The target was the Nmd3 N-terminal domain-containing protein.

Target sequence: MTGPKHNEYFEGILQLRNPSNKLIDTAIKEIEKKEDANIAKVKKVANGVDIYISSQRFLRTLGNKLQSQFGGQLITSTKLHTKHRLTSRELYRVNVLFRLPNFKKGDVITYRGDKIKIIAMHKNVLAKDVKTGKKLHLNFKDIK

Starting binder sequence: EEEEEEEIIKEFMEKFKSEMEEAEKNKKGDKKIGFSEFRAIFRELYAAVGESLSKKKKKKVKRKALRYYIRMLLRSSSQ

Computed backbone of the complex, before any changes:
């Protein structure tokens, strides 16, 4: 009775933006480790790749793991896709976008006219003002 | 054993990469290989080796092939 999953069923999309080879390798490894999460489709987009995944619960967990490991902007959205007529169950589609920044640990970048050095990044960016030595805690969305 | 399985995977990946590169070369312009074409190439070559691999190694070869495909999609044309 148990057979392989051959359909293109999916419950969500992992949208990787500005990805590195290491990010892609990690994402695929995590997906293949999860027995009940399958890749239904892969689609190239302008600045990245969309990976269609069968399990939305796993997808949410994966997004958080990638952010913790690499640092970057994470945006999660959930939309009602269908509603089962007979059971009244709702089927949701989840989109998880993860964007790597154009900077890395140790870089000096300009923020609001000042030079800052990137110290660490995960969910947020820890930086140090080059002139004053003061530490800054920044959101990825606030850095160009 | 495990060493034998790794050799099977290495040989499979060499053939798979060769077939993928030839398929891309035969595309006109900068067209990329679609996901269905990728799966067709993989399935054809995998049929020859799949029963020789443990469940863990089956997953490994599938992961390696998919990683290669995604990297191919994202690279600049090498024509």
């Amino acid at each position: 009775m148990t057979g392989p999953k051959h359909n293109e069923y999916f419950e969500g999309i992992l949208q990787l933006r500005n990805p590195s080879n290491k990010l892609i390798d990690t994402a695929i490894k995590e997906i293949e480790k999860k027995e009940d999460a399958n890749i239904a489709k892969v689609k190239k987009v302008a600045n990245g790749v969309d990976i269609y995944i069968s399990s939305q619960r796993f997808l949410r967990t994966l997004g958080n793991k990638l952010q913790s490991q690499f640092g970057g902007q994470l945006i999660t959205s959930t939309k009602l896709h269908t509603k089962h007529r007979l059971t009244s169950r709702e089927l949701y589609r989840v989109n998880v976008l993860f964007r790597l920044p154009n900077f890395k640990k140790g870089d000096v970048i300009t923020y609001r006219g000042d030079k800052i050095k990137i110290i660490a990044m995960h969910k947020n960016v820890l930086a140090k003002d080059v002139k004053t030595g003061k530490k800054l805690h920044l959101n990825f969305k606030d850095i160009k | 054993e495990e060493e034998e399985e790794e050799e099977i995977i290495k040989e499979f990946m060499e053939k798979f990469k060769s077939e993928m590169e030839e398929a891309e070369k035969n595309k006109k312009g900068d067209k990329k290989i679609g996901f269905s074409e990728f799966r067709a190439i993989f399935r054809e070559l995998y049929a020859a080796v799949g029963e020789s691999l443990s469940k863990k190694k089956k997953k490994k070869v599938k992961r390696k092939a998919l990683r290669y495909y995604i990297r191919m999609l994202l690279r600049s044309s090498s024509q």

Nothing was measured in the laboratory: all structures and effects on binding were computed predictions.

## Mutant 1: R63A

R63, in the binder's third helix, lay against I28, K29 and E32 of a target helix. The R63A mutant was built from the starting design, the first template, and was predicted to be neither stronger nor weaker. Alanine kept only the E32 contact, suggesting that the long side chain had brought little net benefit. The template stayed.

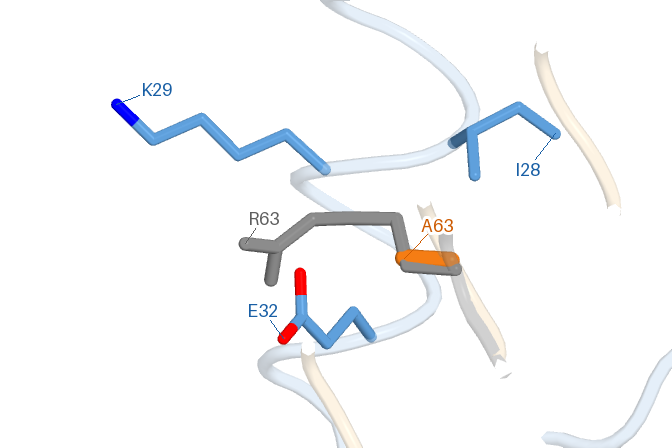
R63A near target I28, K29 and E32, with the old side chain gray, the new one orange and target residues blue. Here and below, any dashes link polar atoms that lie close in one sampled model; the discussion ignores those that don't recur across predictions.

## Mutant 2: F35Q/R67M

F35, in the binder's second helix, covered target strand residues A40, K41 and V42, while R67, in the third, formed a salt bridge with target D25. Predicted binding after F35Q/R67M was worse than the template's. Q35 touched target K41 and hydrogen-bonded to the V42 backbone; M67 met D25 and I28 without a salt bridge. Losing either the ring or the charge pair could have been responsible.

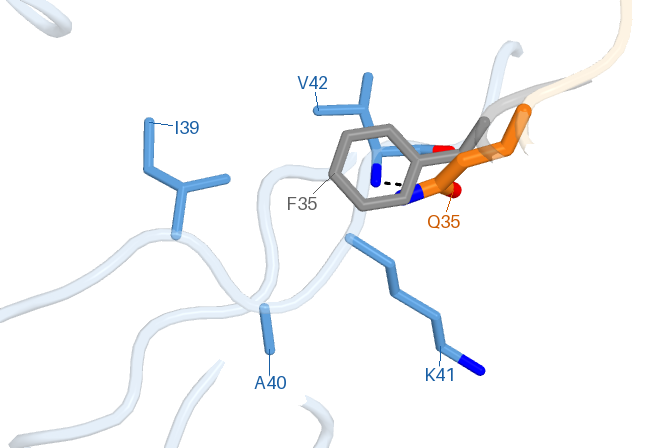
F35Q beside target I39, A40, K41 and V42.

## Mutant 3: R63D/R67E

Both binder arginines faced the target helix, R63 at I28, K29 and E32, and R67 at D25. The computed effect of R63D/R67E was a large reduction in binding. No reliable bound arrangement emerged, plausibly because the new carboxylates were repelled by target D25 and E32.

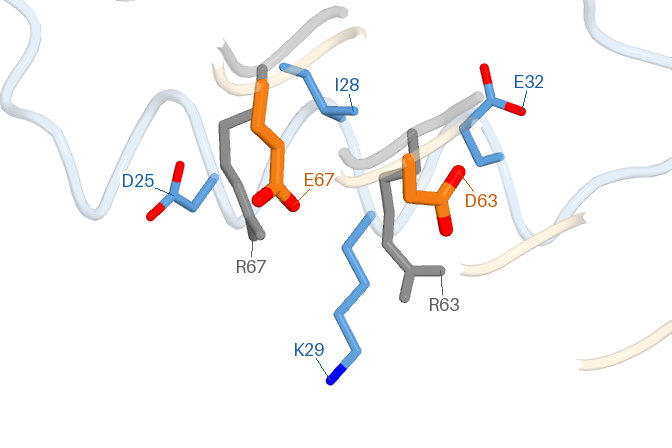
R63D/R67E with target D25, I28, K29 and E32.

## Mutant 4: K55N

K55, in the binder's third helix, formed a salt bridge with E35 in a target loop. With K55N, modelled binding was essentially unaffected. Asparagine made no lasting target contact, so the bridge seemed dispensable, as solvent-exposed charge pairs often are. The substitution was not kept.

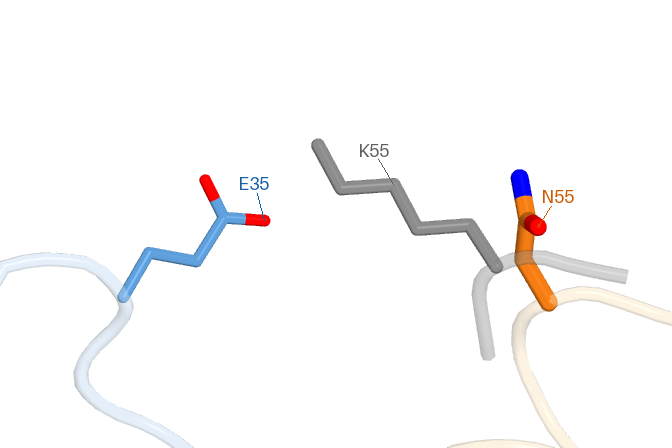
K55N and target E35.

## Mutant 5: L73K

L73, late in the binder's third helix, rested against target strand residue K44. The L73K binder was expected to bind far less avidly than the template. It could not be placed on the target with confidence. Leucine can nestle against a lysine's hydrocarbon stem, whereas a second lysine probably brought like charges together.

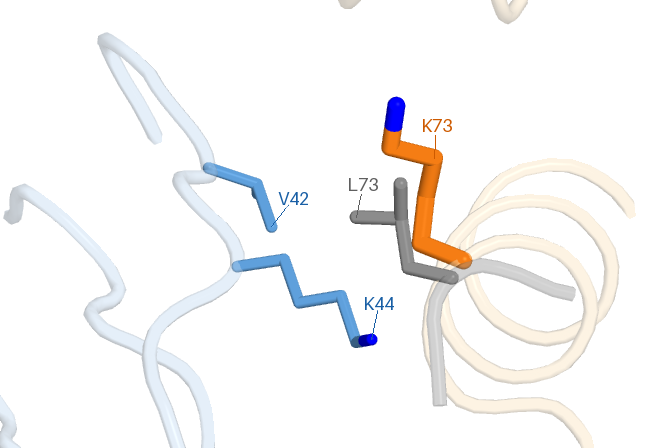
L73K near target V42 and K44.

## Mutant 6: R39M/Y69W

The binder's R39, in the second helix, only grazed target A40, and its Y69, in the third, leaned on target V42. Built from the template, R39M/Y69W was predicted to be the weaker binder. M39 made no persistent contact, while W69 still met V42. Binder L74 gained target V49, but binder F35 lost V42. The larger ring may have displaced F35, although neither substitution was tried alone.

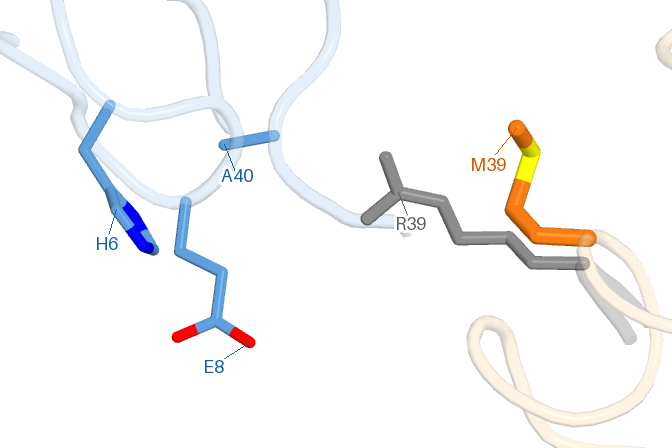
R39M with target H6, E8 and A40.

## Mutant 7: L73V

This substitution shortened the binder leucine lying against target K44. Computed binding after L73V was worse than the template's. Valine still touched K44, and binder L74 gained target V49, so the contacts alone did not explain the loss. Valine's shorter reach and lower helix propensity were possible causes.

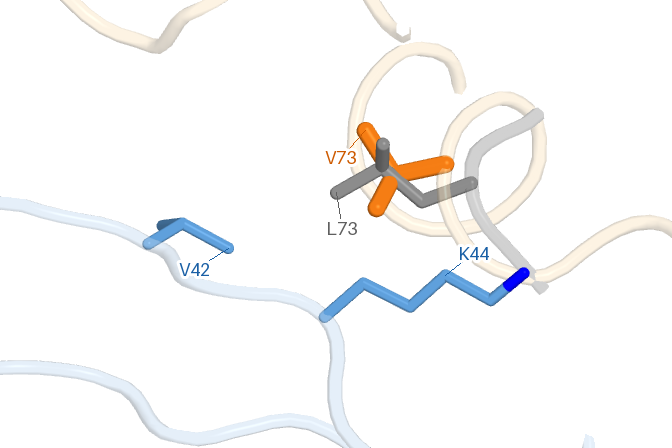
L73V beside target V42 and K44.

## Mutant 8: F35K/R43F

In the binder's second helix, F35 covered target A40, K41 and V42, whereas R43 had no regular partner. Judged against the template, the predicted effect of F35K/R43F was a large reduction in binding. No dependable complex was obtained. Replacing a ring with a positive charge beside target K41 was a plausible cause, but R43F may have contributed.

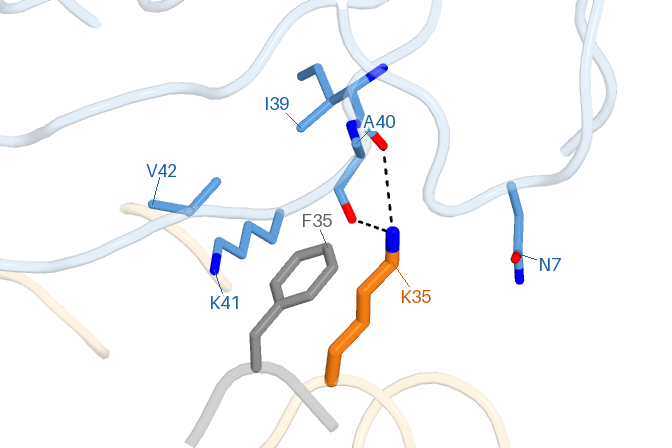
F35K with target N7, I39, A40, K41 and V42.

## Mutant 9: K57F

K57, in the binder's third helix, had no sustained contact with the target. Predicted binding was about unchanged by K57F. Phenylalanine found no partner either, so the position apparently lay outside the interface. The template was retained.

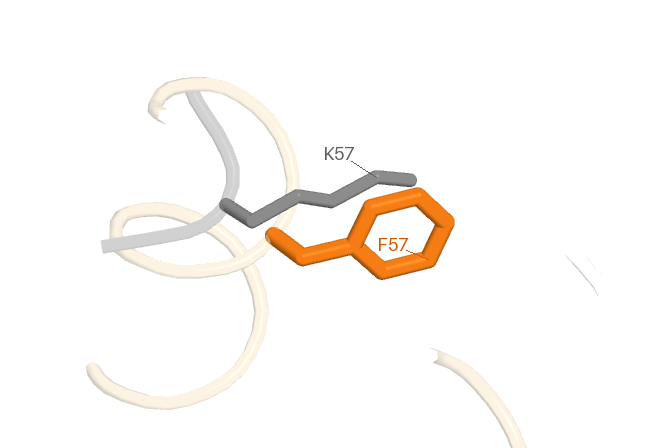
K57F, with no target residue close enough to draw.

## Mutant 10: F35Y/R71Q

The binder's F35 lay over target A40, K41 and V42; its R71, in the third helix, touched target N21 and formed a salt bridge with D25. The F35Y/R71Q binder was expected to bind about as avidly as the template. Y35 kept the strand contacts and added target I39, Q71 only brushed N21, and binder K59 paired with target E35. Either both substitutions were mild or gains offset the lost bridge. Neither was carried forward.

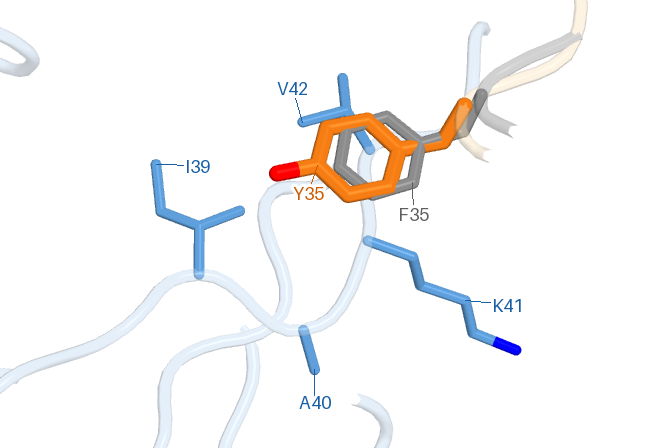
F35Y beside target I39, A40, K41 and V42.

## Mutant 11: L66Q

L66, in the binder's third helix, made a hydrophobic contact with target I28. Against the template, L66Q was modelled as the weaker binder. Glutamine touched target I39 instead of I28, and its polar amide probably suited these isoleucines poorly.

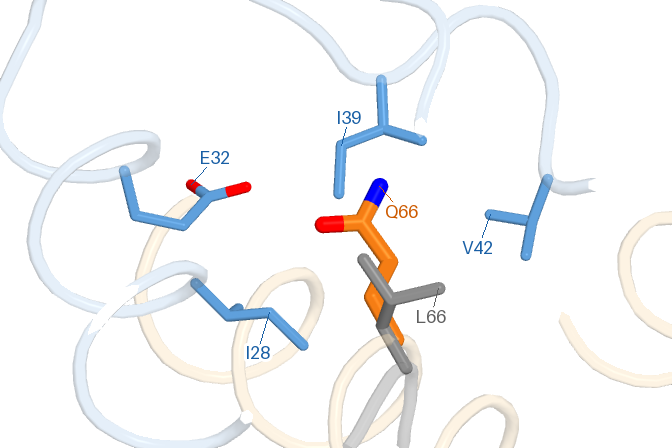
L66Q among target I28, E32, I39 and V42.

## Mutant 12: R67Q

The binder's R67 lay against target D25 and formed a salt bridge with it. Predicted binding after R67Q was better than the template's. Glutamine hydrogen-bonded to the D25 backbone and fitted against both D25 and I28, while binder R63 lost its I28 contact. A close-fitting neutral amide seemed to be worth more here than the charge pair. This mutant became the template.

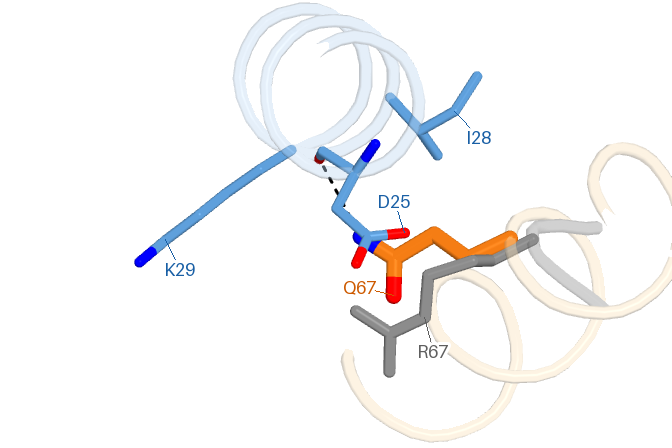
R67Q near target D25, I28 and K29.

## Mutant 13: K62R/R71K

In the binder's third helix, K62 had no stable target partner, while R71 touched target N21 and paired with D25. The computed effect of K62R/R71K on binding was an improvement over the R67Q template. R62 formed a salt bridge with target E32, and K71 kept the N21 contact and D25 bridge while adding I24. Either the added bridge or the lysine's fit could have helped, and both substitutions entered the template.

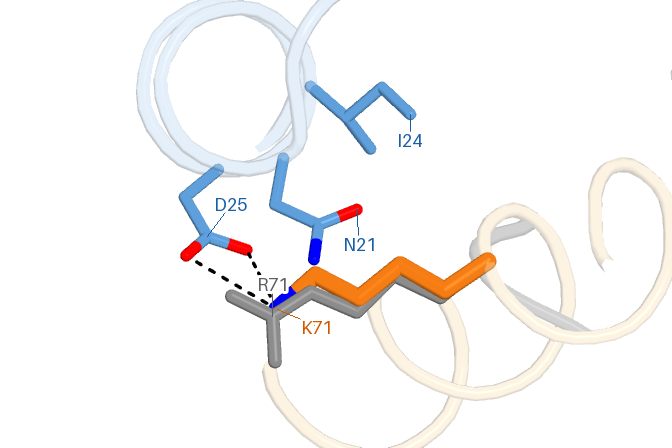
R71K with target N21, I24 and D25.

## Mutant 14: Q67M

The binder's Q67 touched target D25 and I28 and hydrogen-bonded to the D25 backbone. With Q67M, predicted binding suffered greatly. Methionine touched the same residues but made no hydrogen bond, and binder K71 lost target I24. Since arginine had also been workable here, the site appeared to need a hydrogen-bond donor as well as packing.

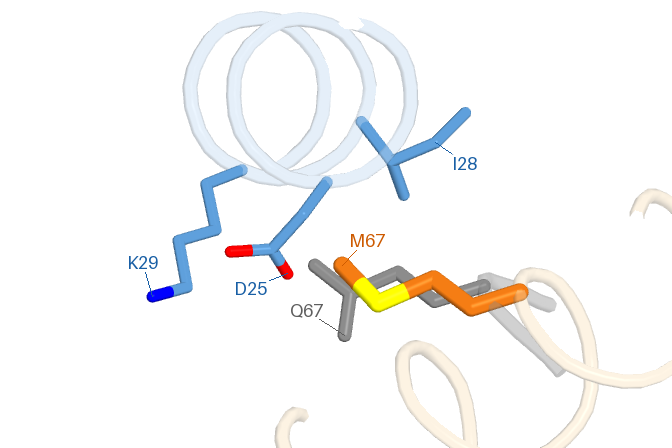
Q67M beside target D25, I28 and K29.

## Mutant 15: K55Y/Y69E

In this template, binder K55 only just reached target E35, and binder Y69 rested on target V42. The K55Y/Y69E binder was expected to bind far less avidly than the template. Y55 hydrogen-bonded to E35, but E69 made no consistent contact. Binder L66 and L73 gained target E32 and V42, respectively, while binder K32 and F35 lost target K44 and A40. Given the earlier tolerance of K55N, replacing the ring on V42 with a charge was the likelier cause, though this was not isolated.

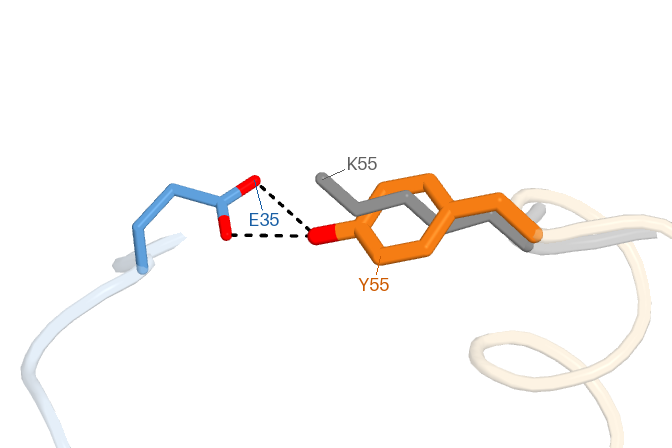
K55Y and target E35.

## Mutant 16: R63A

Binder R63 now touched target K29 and E32, but no longer I28. Built from the template carrying K62R/R67Q/R71K, the R63A mutant was predicted to be the stronger binder. Alanine kept the E32 contact, binder K55 regained its salt bridge with target E35, and binder K71 lost target I24. With R62 now pairing with E32, a neighboring arginine may have added only crowding and repulsion. The substitution, neutral in the starting design, was kept: its value evidently depended on the surrounding residues.

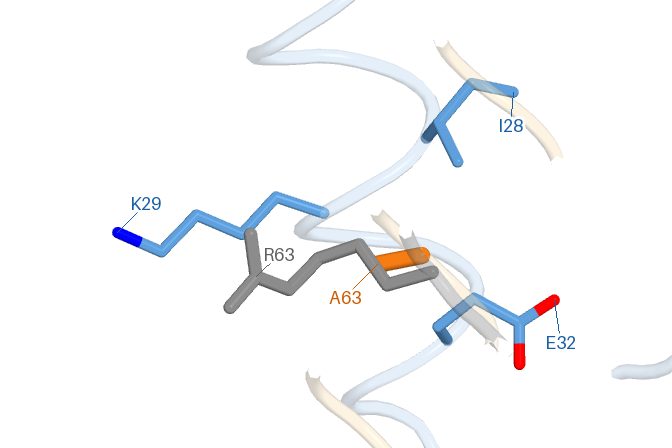
R63A in the later template, near target I28, K29 and E32.

## What the predictions favored

The best design overall carried K62R/R63A/R67Q/R71K. It had a confidently modelled interface and was predicted to bind far better than the starting design.

Final binder sequence: EEEEEEEIIKEFMEKFKSEMEEAEKNKKGDKKIGFSEFRAIFRELYAAVGESLSKKKKKKVRAKALQYYIKMLLRSSSQ

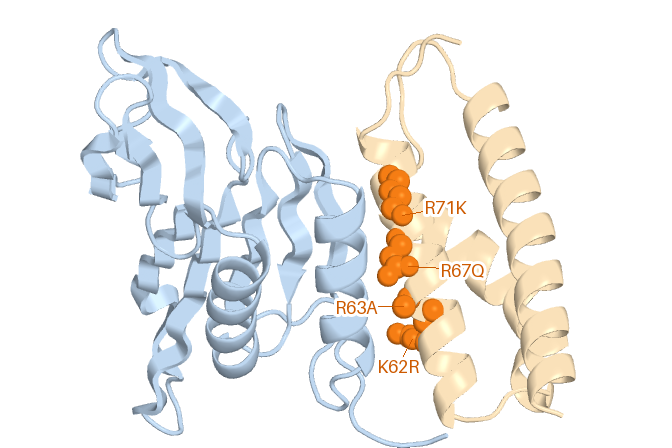
The whole final complex, with the target pale blue, the binder pale orange and side chains that differ from the start as orange spheres.

The predictions favored hydrophobic coverage of the target's helix and strands. Binder L66 lay on target I28 and I39, and binder L73 on target K44; leucine beat every replacement tried at these positions. Binder I70, never varied, contacted target I24, I28, V42 and V49. Aromatic rings seemed to suit binder positions 35 and 69, over the target's A40 to V42 stretch, with phenylalanine or tyrosine at 35 and tyrosine at 69, although this evidence came from double mutants.

Along the target helix, the predictions favored glutamine at binder position 67, hydrogen-bonding to the D25 backbone. They also favored R62 and K71, tested only together, opposite target E32 and D25, and with these in place a small residue at 63. Binder positions 55 and 57 appeared to matter little.

The choices to avoid, by these predictions, were methionine at binder position 67, glutamine at 66, lysine or valine at 73, the acidic pair at 63 and 67, and probably any trade of the rings at 35 and 69 for charged side chains.